# Editing a minibinder against UDP-N-acetylenolpyruvoylglucosamine reductase

The target is the FAD-binding PCMH-type domain of UDP-N-acetylenolpyruvoylglucosamine reductase from Clostridium perfringens.

Target sequence: RVGGPADILVTPVNEEQVVNTLKLCREYNVPYFILGNGSNILVKDGGISGVVIKFNKLNKITTEGNCVTAQSGALLKDVSKAALENNLRGFEFACGIPGSIGGAVFMNAGAYDGEMAHVIKSARVIDENCNIKNLTKEELELGYRSSIVMKKGYVVIEATVELESG

Starting binder: MATAKYKEDSLEIRIEKKNGKYEVRVKYKDESLVKSAEGDGLMVFKVNGKTVIVYVSDDTVKMKLPDGRKVELELEN

Co-folded model of the target and the binder:
């Protein structure tokens, strides 16, 4: 069997577009894959083809008090830089980790001196019914390379970390 | 007003952009379906048992045809 057809690359620019894309894919049984967790794997051989959702345009980072809030596609290095520029410490472990904050929440990304579970305050996700929910640190169930997002197939759209002044 | 058209065998697809709004018409054999959108985004059509995926972004139209082929068009004035 010869290789499969090309997928349609969708690059949402806001949360409404992400929700609508997921609703349509789920309603019409269109296969989809979310690119932005460090994976670049597409269907290689006659497998599932449909839509690839890339979050690179959802990358806004804001800081308020001791909290940094970033859209899912924001790169960990950029979130770490924003924290340092605002004199917030605790996110330095992430500066060398490739990928986005959404991917980091998905798998509880970490290094020897820290992990997302140490700093996460909350994340906004799209659940299996395409409803947006705000999950607390405890509700995220972050563990070794795991999260409720991974277990339930939720989609991270925004994450908030709580850091320390200093 | 900008438009793009695609026609192959029994499949016809027409995209019109007017005042920032899109109208997409998909006809397959004797059935057609029209959908509208206020801006860029994904649309999915089920017409006469066939699925057509249409994604509009930055005046580029990307489509996935029922047979799996990807077609890319530009909206033109």

All structures and changes in binding described here are predicted, not measured.

## K70→Y

K70→Y is predicted to make the binder bind much worse. The original lysine, on strand 8, only grazes the target's loop residues A6 and D7. With tyrosine, the binder cannot be placed reliably on the target, so a rigid ring may fit this spot poorly. The starting binder remains the working design.

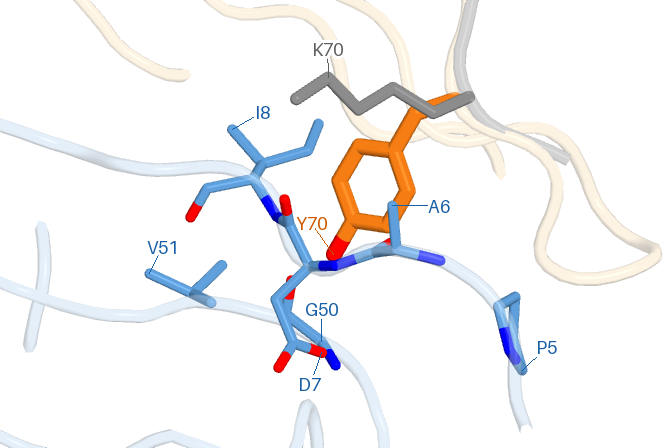
K70→Y, laid onto the earlier design's pose near target A6, D7 and I8, with the old side chain gray, the new one orange and target residues blue. The close-ups each come from a single predicted structure, whose polar contacts are dashed; the text counts only contacts that most of the models share.

## I53→L and Y55→H

Here I53→L with Y55→H lowers predicted binding. Both sit on strand 6. Leucine still meets target I8 and V30, and histidine still meets target I8 and V10, but the tyrosine's hydrogen bond to the target's T11 backbone disappears. Binder V44 gains target L24, while binder L42 loses target T21. The missing bond is a plausible cause, though the leucine may also contribute. Neither edit is kept.

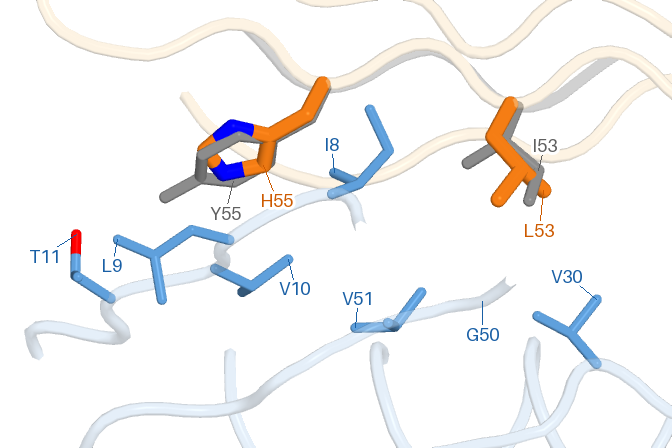
I53→L and Y55→H beside target I8, V10, T11 and V30.

## S57→E

S57→E brings a predicted gain in affinity. The serine, on strand 6, has no lasting partner on the target. Glutamate is longer and negatively charged, and it forms a hydrogen bond with target T11 and a salt bridge with target K57. Binder K64 also gains a hydrogen bond to the target's S49 backbone, while binder I53 loses target I8. The new charge pairing probably helps, and E57 joins the working design.

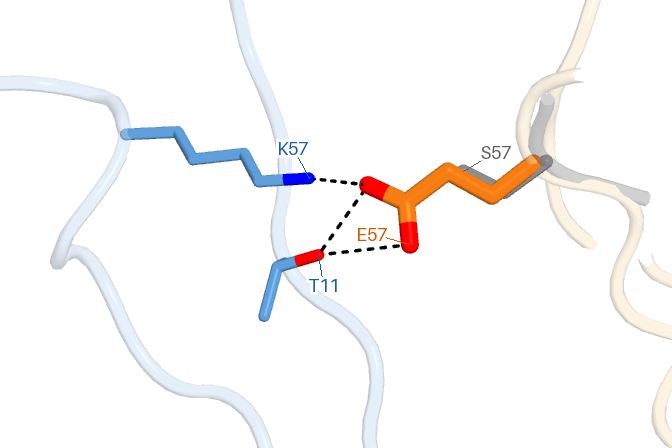
S57→E with target T11 and K57.

## D40→F

Against the working design, the D40→F variant ranks far lower for predicted binding. The aspartate lies in a binder loop and just brushes target Q17. The variant has no dependable bound arrangement, so contacts cannot explain the loss. D40 stays.

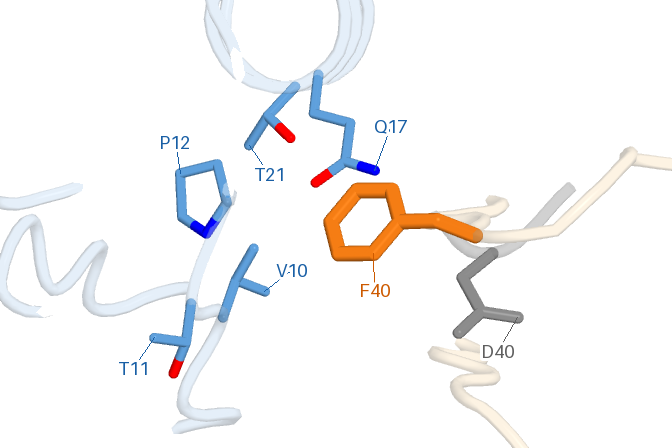
D40→F near target V10, Q17 and T21.

## K46→Q

K46→Q is expected to make the binder bind much worse. On strand 5, both lysine and glutamine lie against the ring of target Y28. Elsewhere, binder I53 regains target I8 and binder K70 loses it. These shifts hardly explain so large a drop, though lysine's positive charge or longer hydrocarbon stem may suit the ring better. K46 is retained.

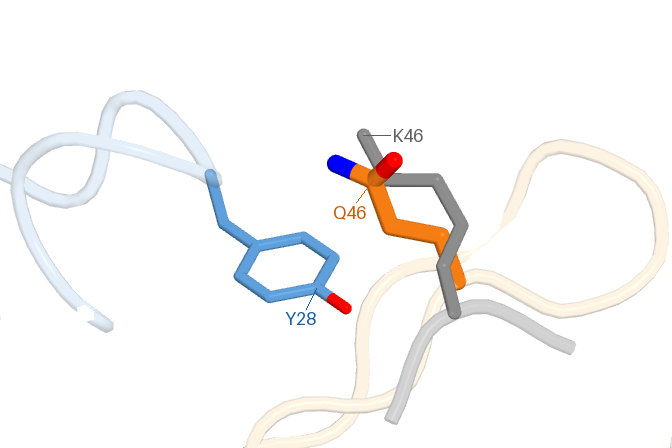
K46→Q beside target Y28.

## D40→A and V44→I

Together, D40→A and V44→I sharply lower predicted binding. The alanine's backbone forms a hydrogen bond with target Q17. On strand 5, isoleucine keeps valine's contact with target Y28 and adds L24 on the same helix. Binder K64 loses its bond to the target's S49 backbone. The mostly favorable contact changes do not account for the result, and neither edit can be singled out. Both are dropped.

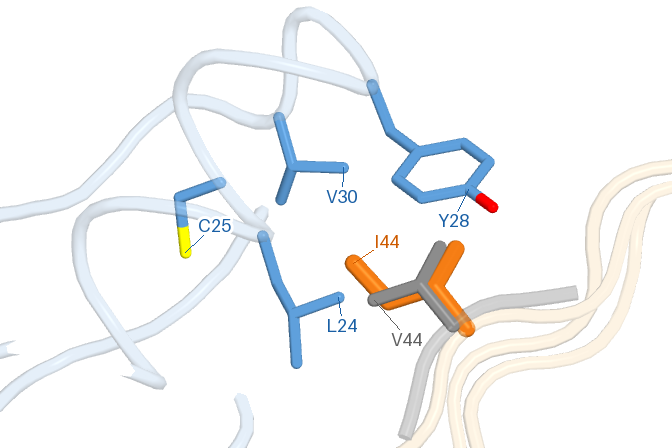
V44→I among target L24, C25, Y28 and V30.

## D40→G and R69→K

D40→G with R69→K carries a predicted loss of affinity. Glycine, like aspartate, only skims target Q17, and neither side chain at position 69, on strand 8, holds on to the target. Binder I53 and K62 pick up target I8, and binder K64 adds a hydrogen bond to target S49. However, binder K46 loses target Y28 and binder K70 loses target I8. A more flexible loop might cause this reshuffling, but the edits are not separated. The working design is unchanged.

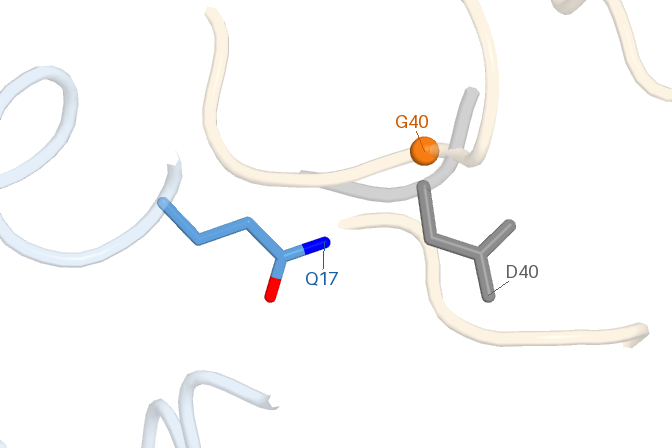
D40→G near target Q17.

## S32→P and G39→A

The variant with S32→P and G39→A falls below the working design in predicted binding. Neither position engages the target consistently, before or after, and the one new contact is between binder I53 and target V51. Any cost is probably indirect: proline removes a backbone hydrogen-bond donor from strand 4, and alanine restricts a loop more than glycine does. Neither is carried forward.

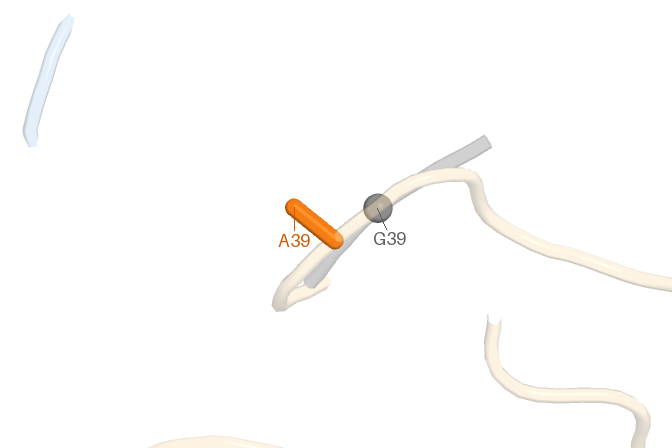
G39→A, with no target residue close enough to be drawn.

## M43→A

M43→A is predicted to make the binder bind worse. Both side chains have only marginal contact with target L24, so the interface offers little explanation. Neighboring side chains on a strand point opposite ways, and methionine may support strand 5 from behind while binder L42 and V44 face the target. M43 stays.

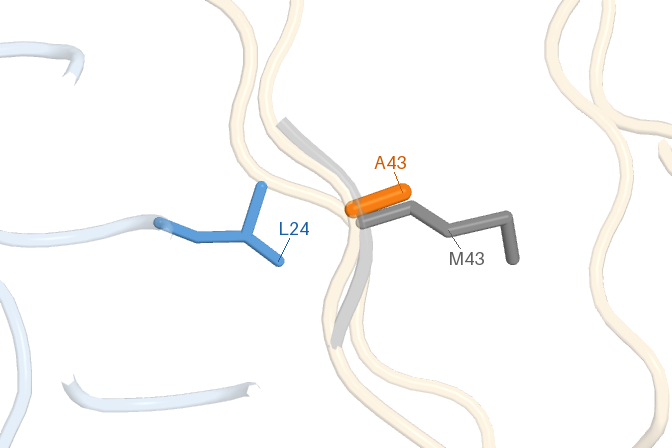
M43→A near target L24.

## V44→I and K62→S

Here V44→I with K62→S raises predicted binding. Where valine meets only target Y28, isoleucine spans L24, Y28 and V30, a hydrophobic patch that seems to suit its extra carbon. On strand 7, lysine grazes target I8 and L9, and serine grazes just I8. Binder I53 regains target I8, and binder K64 trades its backbone hydrogen bond with target S49 for one with target A6.

Fuller packing is an appealing explanation, but V44→I also appears in the weaker variant with D40→A, so the credit belongs to the pair. Both edits enter the working design.

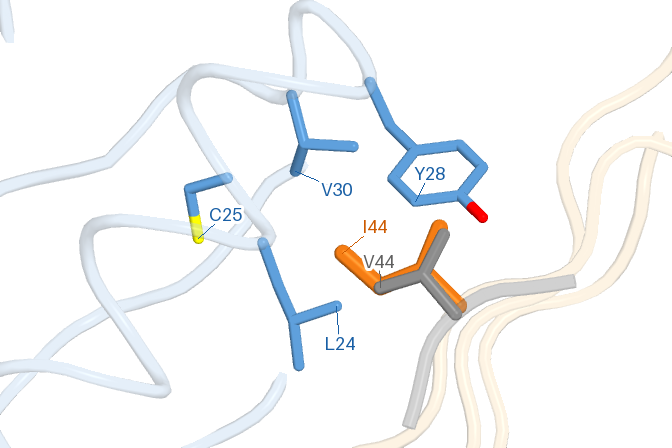
V44→I with target L24, C25, Y28 and V30.

## I53→F

I53→F brings a large predicted loss of affinity. The ring reaches the same target residues as isoleucine, I8 and V30, but the surrounding interface suffers. Binder L42 loses target T21, binder I44 loses target V30, and binder K64 moves from target I8 to A6. The extra bulk probably pushes the surfaces out of register, and I53 is retained.

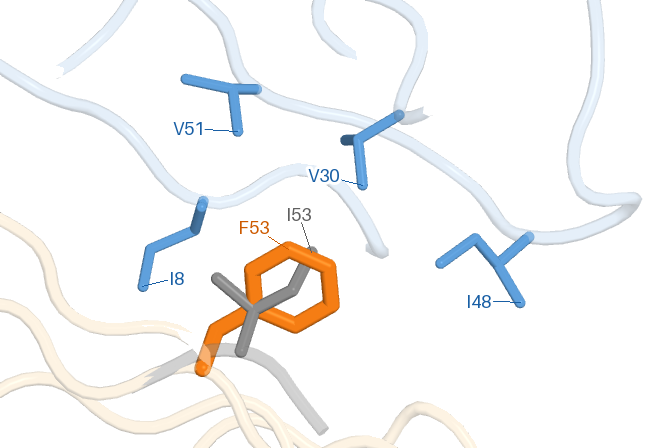
I53→F among target I8, V30, I48 and V51.

## Y55→F and E57→D

Compared with the working design, the variant with Y55→F and E57→D ranks far lower for predicted binding. Phenylalanine, lacking the hydroxyl, keeps target I8 and V10 but loses L9 and the hydrogen bond to the T11 backbone. Aspartate has glutamate's charge but is one carbon shorter, and it loses both the hydrogen bond to target T11 and the salt bridge to target K57. These conservative edits thus remove neighboring polar links, although their separate costs are unknown. Both are discarded.

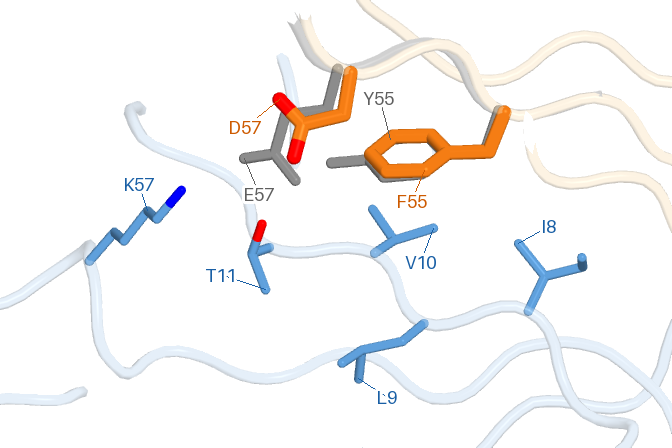
Y55→F and E57→D beside target I8, L9, V10, T11 and K57.

## I53→W

I53→W is expected to make the binder bind much worse. Isoleucine nestles against target I8 and V30, whereas tryptophan leaves no trustworthy model of the complex. As with phenylalanine, the likely problem is too little room for a ring. I53 stays.

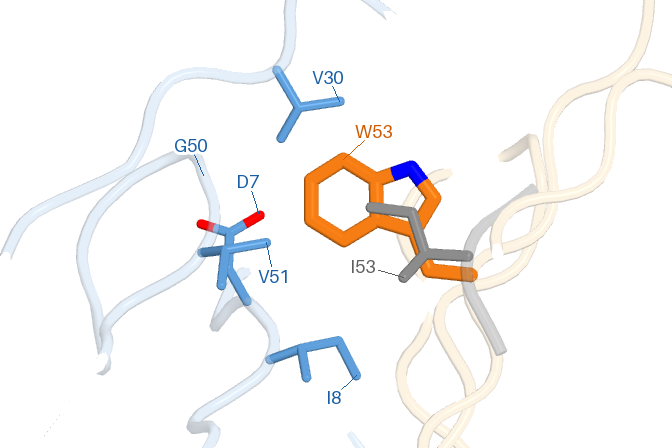
I53→W near target I8, V30 and V51.

## D40→F with I44 and S62 in place

Here D40→F raises predicted binding. Aspartate only brushes target Q17, but phenylalanine rests against both Q17 and V10, plausibly covering more nonpolar surface. Binder L42 also gains target V10, while binder E57 loses its hydrogen bond to target T11. F40 joins the working design.

The same edit gives a large predicted loss when the binder has V44 and K62. The contacts do not explain the reversal, which suggests that the edit depends on its background or that one of the predictions is unreliable.

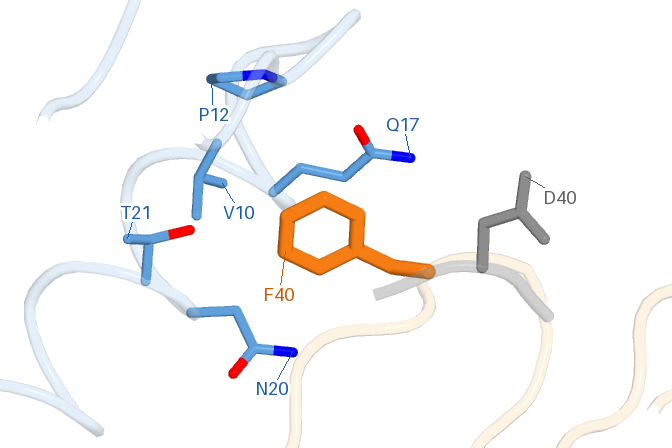
D40→F with target V10, P12, Q17 and T21.

## I44→K

I44→K carries a large predicted loss of affinity. Isoleucine covers target L24, Y28 and V30, and with lysine the binder has no clear placement on the target. Burying a charge in this hydrophobic patch is probably costly. I44 is kept.

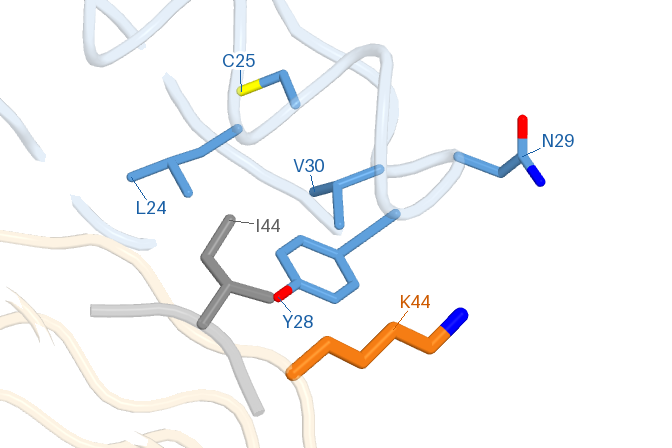
I44→K near target L24, Y28 and V30.

## The overall best design

The best design carries D40→F, V44→I, S57→E and K62→S. It is predicted to bind far better than the starting binder, and its interface is modelled with confidence.

Final binder: MATAKYKEDSLEIRIEKKNGKYEVRVKYKDESLVKSAEGFGLMIFKVNGKTVIVYVEDDTVSMKLPDGRKVELELEN

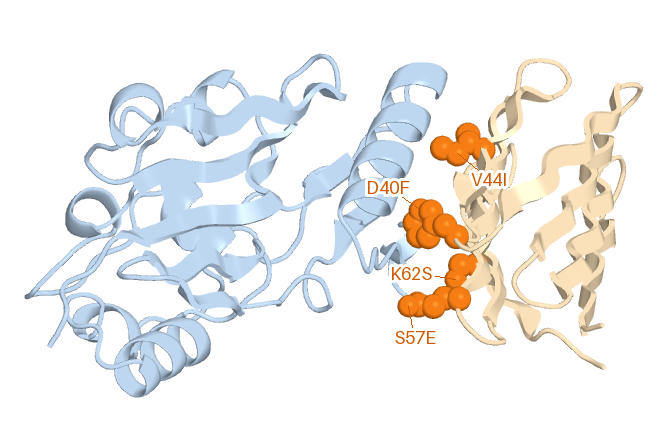
The whole final complex, with the target pale blue, the binder pale orange and side chains that differ from the start as orange spheres.

## What this target wants from a binder

The predictions favor a hydrophobic center with well-sized side chains. Binder L42 covers target V10, T21 and L24, binder I44 covers L24, Y28 and V30, and binder I53 covers I8 and V30. A phenylalanine at binder position 40 extends this surface to target Q17, but is favored only in the design that already has I44 and S62.

Around that center, they favor polar groups with enough reach. Binder Y55 lies along target I8, L9 and V10 and bonds to the T11 backbone, while binder E57 pairs with target K57. Binder lysines K35 and K46 engage target Y28, and K64 and K70 hydrogen-bond to the target's loops at A6, D7 and S49. The small binder S62 rests against target I8.

They disfavor large rings at binder position 53, tyrosine at 70, lysine at 44, glutamine at 46, and giving up the polar links at 55 and 57 together. They also favor keeping binder M43, and S32 and G39 as a pair, even though these residues make little or no contact with the target.